# Reading a minibinder interface on a Campylobacterales DUF3293 protein

The most distinctive residue at this site is a proline, which sits in a loop just before a strand of the target, a DUF3293 domain-containing protein from Campylobacterales. Its ring offers a rigid, nonpolar surface, and the helix leading into the loop mixes hydrophobic side chains with glutamates.

Target sequence: MKEIYDNTHFKISHNTEEIDFTIDTLPSYEPFNAPFAILTAWNPNNQPLSLEENTARNKQLFEKLLEYGHPFDEALGYLDDHSEVSYCIYEITFEEAIELAKAEEQYAIFYRSATHVGYYECETGVAITERALEK

Starting minibinder, 92 residues: DAPRLKELVMRLAERLGAQADPEARALWRKIARRLERARREESLEAILRILFDLRRVIKAKKRGDEAYAERYRQAALQKLRDFDEAGFSREN

Predicted starting complex, target first:
């Protein structure tokens, strides 16, 4: 589990640029140098759904994000030949991100706080894997 | 669909306009003029990204971070120029 998350890539579409990183190669420039979450509505409870079902779920999440007013970008989380269309959500607290992900029945989220970046289990808030951001 | 997206984007714009100081409100008015005329999803999505920059300007000004606010004000203005150059402003 930890090794899979450590090797997962995120490809973010921000201002017509594509930025690709892992937990170990997090950019140090805006907007990635302030708190953000990456999460999806795809494949709840790690159960594969059809592309049509996953697309419909992400459309509902998109509308929730607009109602909350968080800035966000489209993202792709991927490892090997597996991928999930996701959102990179800015100006969001850990608690808000966990609440969103629980509503979408997700097991874990990627989160960057002021001090740490990692993958956190939604039910417990406990780090599956994480890194300190300085020192 | 486009009507639903426009409703959501307009509600976000209204909330941001209510929070804006005079300089941010000037930027908001430029965005609102394009939003009023926008009808297609592509145009509305472009406007949404400009509204995200405006939100960053508003929050930075409230915390006194004028350098951050100016960076995103310029980003928003550039996106408005790109919007106009792409022809989205001729949409009625």
């Amino acid at each position: 589990m930890k090794e899979i998350y450590d090797n997962t890539h995120f490809k973010i579409s921000h201002n017509t640029e594509e930025i690709d990183f892992t937990i170990d190669t997090l950019p140090s420039y805006e907007p990635f140098n302030a708190p953000f979450a990456i999460l999806t509505a795809w494949n709840p409870n790690n159960q594969p759904l059809s592309l049509e079902e996953n697309t419909a779920r992400n459309k509902q999440l998109f509308e929730k994000l607009l109602e909350y007013g968080h800035p966000f970008d489209e993202a792709l989380g991927y490892l090997d030949d597996h991928s999930e269309v996701s959102y990179c959500i800015y100006e969001i607290t850990f608690e808000e991100a966990i609440e969103l992900a629980k509503a979408e029945e997700q097991y874990a989220i990627f989160y960057r706080s002021a001090t740490h970046v990692g993958y956190y289990e939604c039910e417990t808030g406990v780090a599956i894997t994480e890194r300190a951001l300085e020192k | 669909d486009a009507p639903r997206l426009k409703e959501l984007v307009m509600r976000l714009a209204e909330r941001l306009g209510a929070q804006a100081d005079p300089e941010a409100r000037a930027l908001w008015r430029k965005i609102a003029r394009r939003l009023e005329r926008a009808r297609r999803e592509e145009s509305l999505e472009a406007i949404l990204r400009i509204l995200f920059d405006l939100r960053r300007v508003i929050k930075a000004k409230k915390r006194g971070d004028e350098a951050y606010a100016e960076r995103y004000r310029q980003a928003a203005l550039q996106k408005l120029r790109d919007f106009d150059e792409a022809g989205f402003s001729r949409e009625n």

The proline is target P71. In the starting design, binder helix 3 lies against it, helix 1 runs along target F62, E63, L66 and E67, and helix 4 reaches target N15 and E30. Each trial alters the best design so far, the incumbent, and is compared with it. All structures and outcomes here are computed predictions, and none is measured.

## 1. L8->K, L48->F, R55->A and Y68->K

With L8->K, L48->F, R55->A and Y68->K together, predicted affinity is far lower than that of the starting design. Originally, both leucines rest on target L66, R55 engages target G69, P71 and E91, and binder Y68 lies against target E30. The variant cannot be placed reliably, so its contacts are unknown. A charge at position 8 and extra bulk at 48 could spoil the fit around L66, but no single substitution can be blamed. The start remains the incumbent.

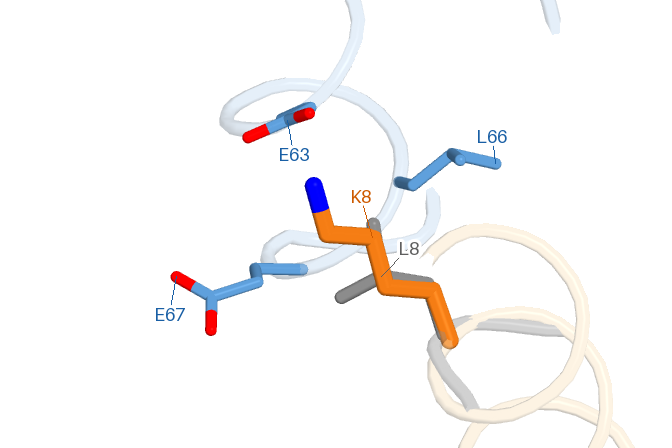
L8->K laid onto the earlier pose near target E63, L66 and E67, with the old side chain gray, the new one orange and target residues blue. In every panel, a dashed line is a polar contact in that particular model; the discussion ignores those that don't recur across predictions.

## 2. R55->Y

The R55->Y variant probably binds far better, according to the prediction. In helix 3, the arginine contacts target G69 and P71, hydrogen bonds to the G69 backbone and forms a salt bridge with target E91. Tyrosine keeps only the packing against P71, and binder K79 also loses its hydrogen bond to target N15. Aromatic rings pair well with proline, so a better fit there may outweigh the lost polar contacts. R55->Y is carried forward.

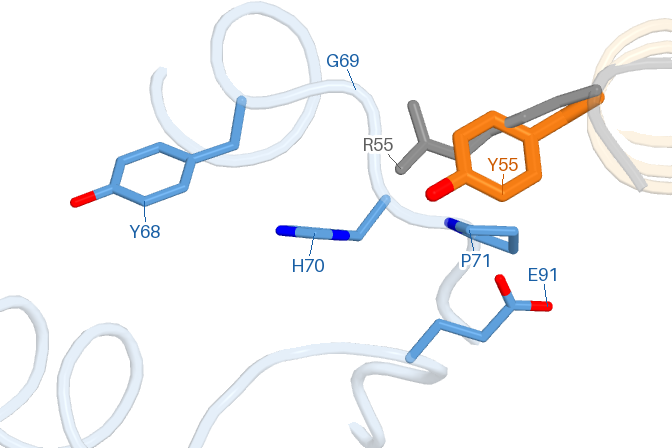
R55->Y with target Y68, G69, H70, P71 and E91.

## 3. R4->F

The R4->F variant is predicted to bind much less strongly than the incumbent. R4, in helix 1, forms a salt bridge with target E63. Phenylalanine still lies against that glutamate but cannot complement its charge, and the binder shifts on the target. The ion pair plausibly helps hold this end of the helix in place, and R4 stays.

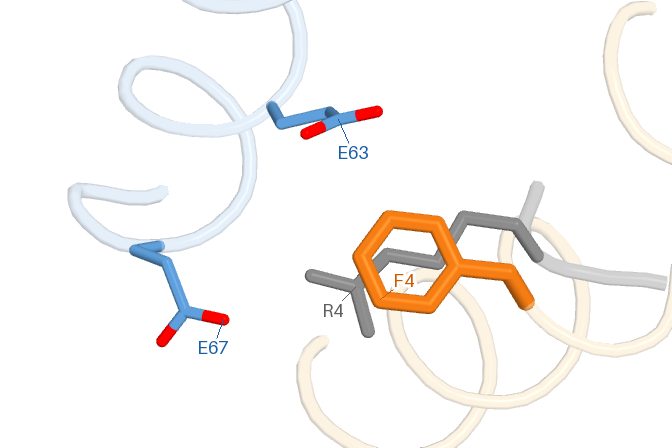
R4->F with target E63 and E67.

## 4. D1->Y

The D1->Y variant is expected to show binding on par with the incumbent. D1 sits in the loop at the binder's N-terminus and only grazes target K59, while tyrosine finds no lasting partner. This position seems too peripheral for an aromatic ring to add anything, and the substitution is dropped.

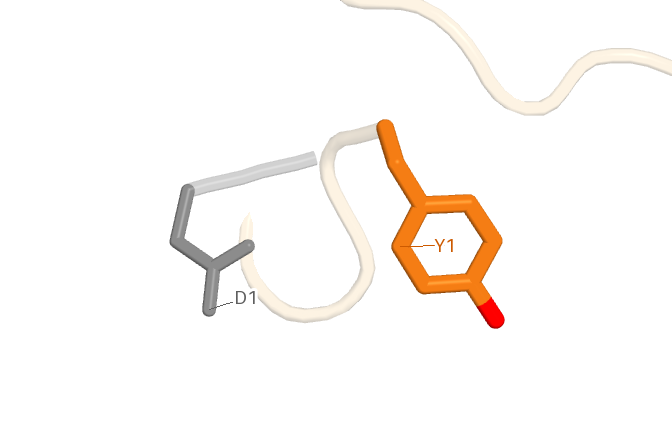
D1->Y with the old binder laid onto the new pose and no target residue close enough to draw.

## 5. Y68->I

With Y68->I, modelled target engagement is comparable to the incumbent's. Binder Y68, in helix 4, only brushes target E30 in the incumbent, and isoleucine makes no consistent contact. Meanwhile, binder Y72 settles against E30 and K79 regains its hydrogen bond to target N15. Either these neighbors compensate or the ring contributes little to begin with. The binder keeps Y68.

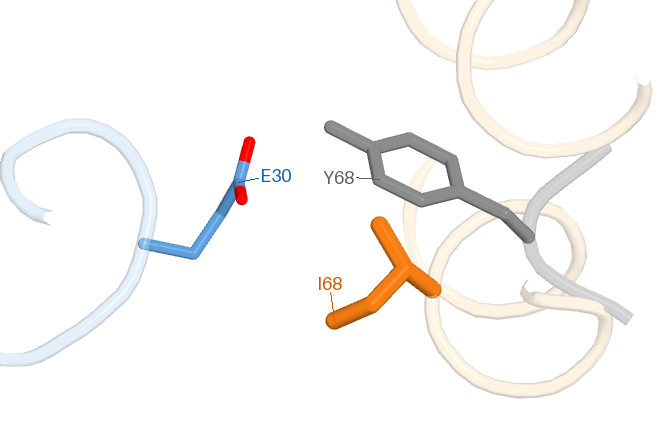
Y68->I with target E30.

## 6. L12->A

For L12->A, computed affinity is lower than the incumbent's. L12 reaches from helix 1 to target G69, whereas alanine makes only slight contact with target L66. Glycine has no side chain, so the binder probably needs to supply the bulk that fills the space above it. A new salt bridge between binder R11 and target E67 does not make up the difference, and L12 stays.

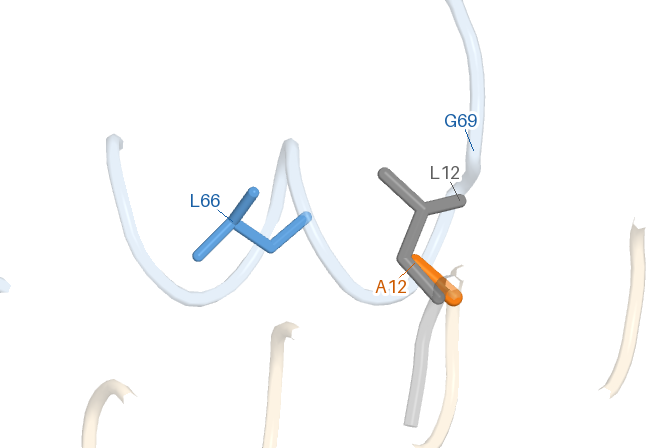
L12->A with target L66 and G69.

## 7. Y72->R

The Y72->R variant probably binds about as well as the incumbent, going by the prediction. In helix 4, a glancing contact between tyrosine and target E30 becomes a salt bridge. That looks attractive, but surface ion pairs often repay little more than the cost of shedding water and ordering a flexible side chain, which may be the case here. The substitution is not kept.

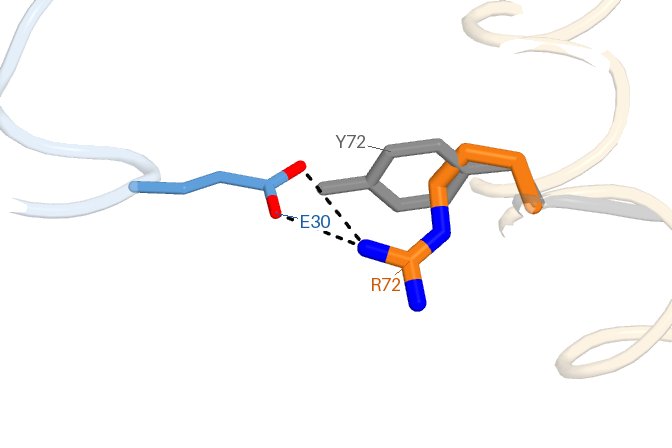
Y72->R with target E30.

## 8. Y72->M

The Y72->M variant is predicted to bind more strongly than the incumbent. Methionine, like tyrosine, only skims target E30, so the local contacts do not explain the gain. The hydrogen bond from binder K79 to target N15 returns, which may mean that helix 4 sits more comfortably. However, the same bond returns in trial 5 without a benefit. Y72->M joins R55->Y in the incumbent.

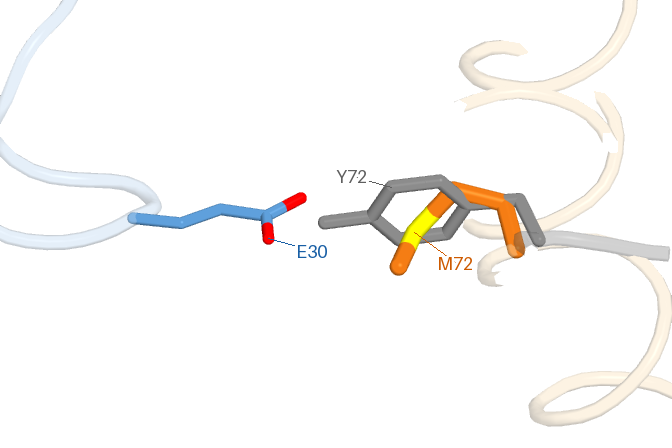
Y72->M with target E30.

## 9. R11->H, R15->Y, F52->I and K59->H

The variant combining R11->H, R15->Y, F52->I and K59->H is expected to show far weaker binding. In the incumbent, R15 hydrogen bonds to the backbone of target L66 and E67, and F52 rests on target P71 and F72. Binder R11 and K59 lie at the edge of contact with target E67 and E91, respectively. No dependable pose emerges for the variant. Removing three positive side chains near an acidic surface could matter, as could losing the ring at 52, but these effects cannot be separated. All four are dropped.

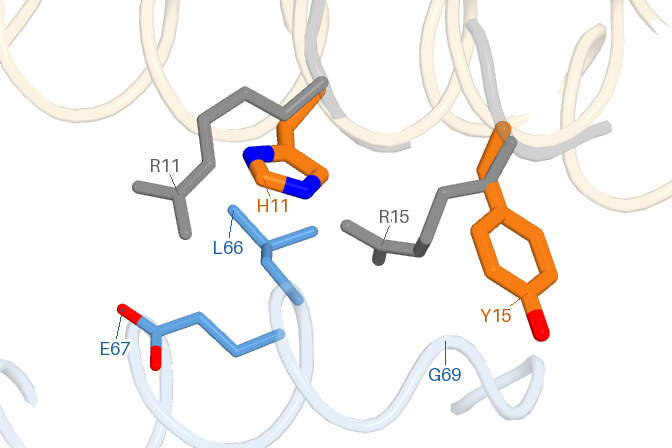
R15->Y and R11->H laid onto the earlier pose, with target L66, E67 and G69.

## 10. L8->W

With L8->W, modelled target engagement is sharply reduced. Leucine in helix 1 nestles against target E63, L66 and E67, and tryptophan touches the same residues, so the identity of the partners does not explain the loss. A reasonable inference is that the large, rigid indole fits poorly where the two helices meet. L8 stays.

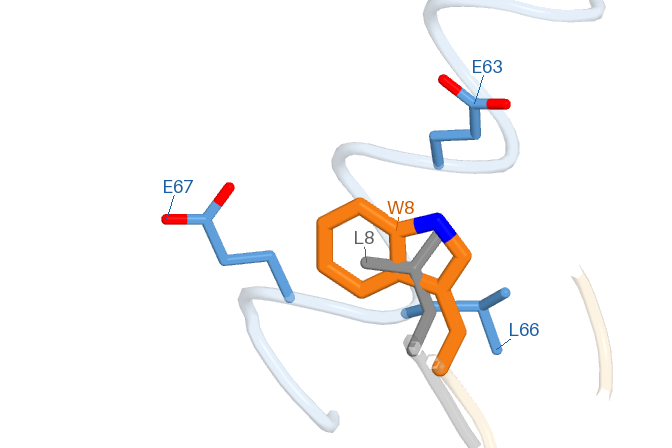
L8->W with target E63, L66 and E67.

## 11. F52->W

Predicted affinity for the F52->W variant is lower than the incumbent's. Tryptophan keeps the phenylalanine's contacts with target P71 and F72 and spreads onto target G69 and H70. Elsewhere on helix 3, though, R49 loses its hydrogen bond to the target F72 backbone and R56 comes off P71. The larger ring seems to gain its reach at its neighbors' expense, and F52 is retained.

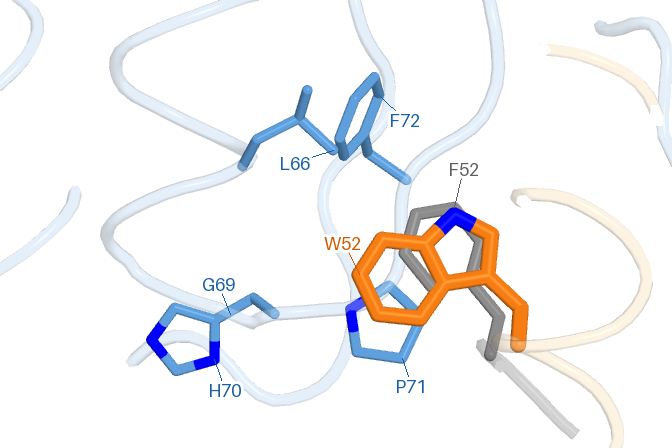
F52->W with target L66, G69, H70, P71 and F72.

## 12. R4->K

The R4->K variant and the incumbent probably bind about equally, as modelled. Lysine preserves the salt bridge with target E63 and also lies against that residue, while binder Y55 picks up contacts with target G69 and H70. Read alongside R4->F, this suggests that position 4 needs a positive charge more than it needs arginine specifically. The incumbent keeps R4.

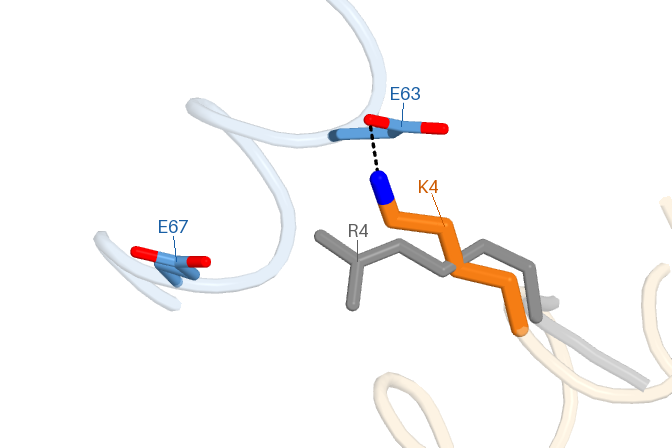
R4->K with target E63 and E67.

## 13. K59->Y

The K59->Y variant is predicted to bind far less strongly than the incumbent. Binder K59, in helix 3, makes only marginal contact with target E91, yet the tyrosine variant has no trustworthy placement on the target. So light a contact does not account for so large a loss. Lysine may provide longer-range attraction, or tyrosine may be hard to accommodate. The lysine stays.

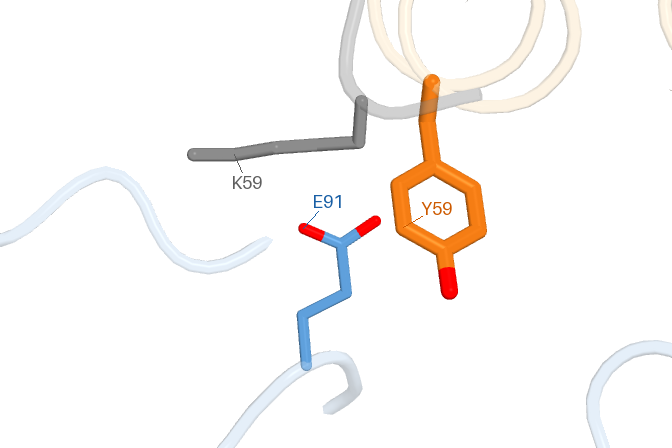
K59->Y with target E91.

## 14. M72->H

The M72->H variant is expected to bind on par with the incumbent. Where methionine hardly reaches target E30, histidine rests against it and forms a hydrogen bond. Binder R11 also gains a salt bridge with target E67, while R49 loses its bond to the target F72 backbone. These changes may cancel, and as with arginine in trial 7, a direct polar link to E30 brings no net gain. M72 stays.

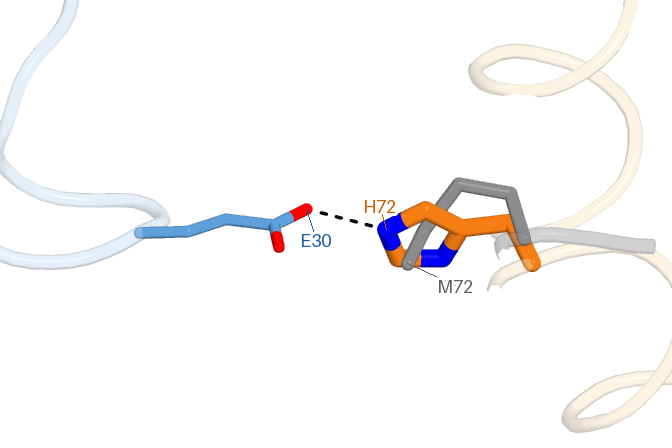
M72->H with target E30.

## 15. E45->M, R49->K, I50->M and K62->Q

With E45->M, R49->K, I50->M and K62->Q, all in helix 3, modelled target engagement is improved. E45 has no stable target contact, whereas M45 lies against target F62, a natural pairing of methionine with an aromatic ring. K49 keeps the arginine's hydrogen bond to the target F72 backbone and adds a salt bridge with target D73. Binder positions 50 and 62 have no consistent target partner before or after. M45 and K49 are therefore the likelier contributors, though neither is tested alone. All four are carried forward.

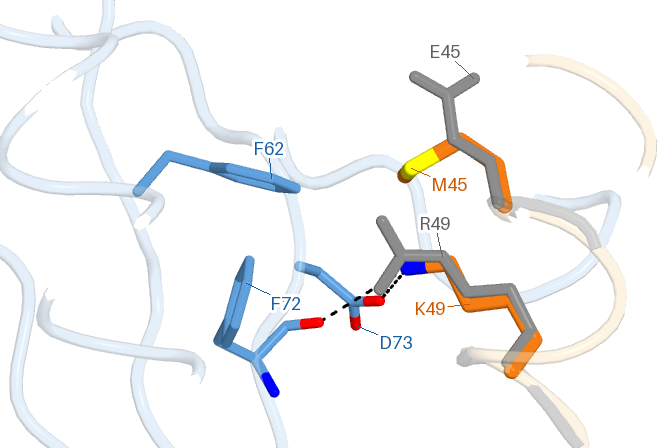
R49->K and E45->M with target F62, F72 and D73.

## 16. R15->A, F52->D, Y55->R and K59->I

For R15->A, F52->D, Y55->R and K59->I together, computed affinity is far lower than the incumbent's. In the incumbent, Y55 covers target G69, H70 and P71 and hydrogen bonds to H70, with F52 beside it on P71 and F72. The variant removes both rings, the arginine that binds the target L66 and E67 backbone, and the lysine near target E91. Its pose is too uncertain to read, and any of these losses could contribute. None of the substitutions is kept.

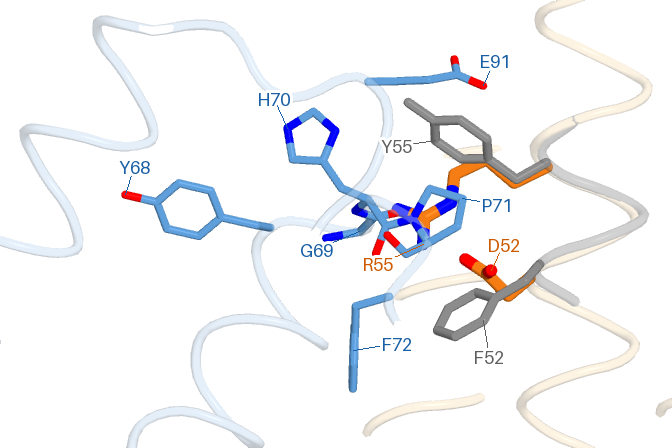
Y55->R and F52->D laid onto the earlier pose, with target G69, H70, P71, F72 and E91.

## What this target wants from a binder

The best design overall carries E45->M, R49->K, I50->M, R55->Y, K62->Q and Y72->M. It is predicted to bind far better than the start, and its interface is modelled with confidence.

Final sequence: DAPRLKELVMRLAERLGAQADPEARALWRKIARRLERARREESLMAILKMLFDLYRVIKAKQRGDEAYAERMRQAALQKLRDFDEAGFSREN

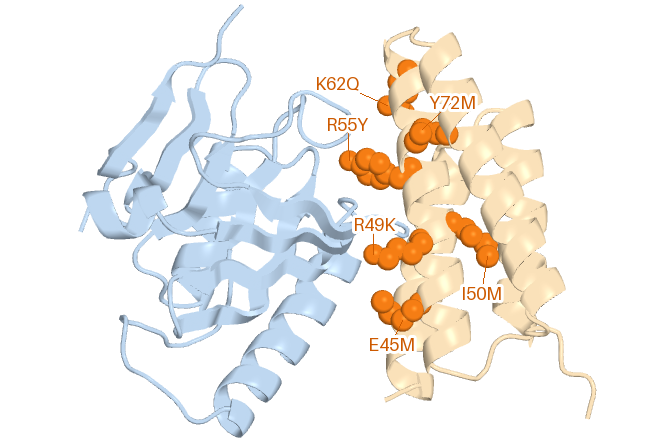
The whole final complex, with the target pale blue, the binder pale orange and side chains that differ from the start as orange spheres.

The predictions favor aromatic rings around target P71: tyrosine at binder position 55 and phenylalanine at 52, with R56 alongside. They prefer leucine at 8, against the target helix, and at 12, near target G69. In the final model, L5 and M45 also cover target F62 and L48 covers target L66, although their individual contributions are untested.

Around this core, the predictions favor positive side chains: arginine or lysine at 4 for target E63, and lysine at 59 despite its faint contact. The final model also pairs R11 with target E67, K49 with target D73 and R15 with the target backbone. Helix 4 appears more tolerant, with methionine preferred over tyrosine at 72 and histidine about as good as methionine.

The predictions argue against tryptophan at 8 or 52, alanine at 12, and aromatic replacements for the charges at 4 and 59. They also give little reason to add contacts for their own sake, since new polar links to target E30 leave predicted binding about where it was.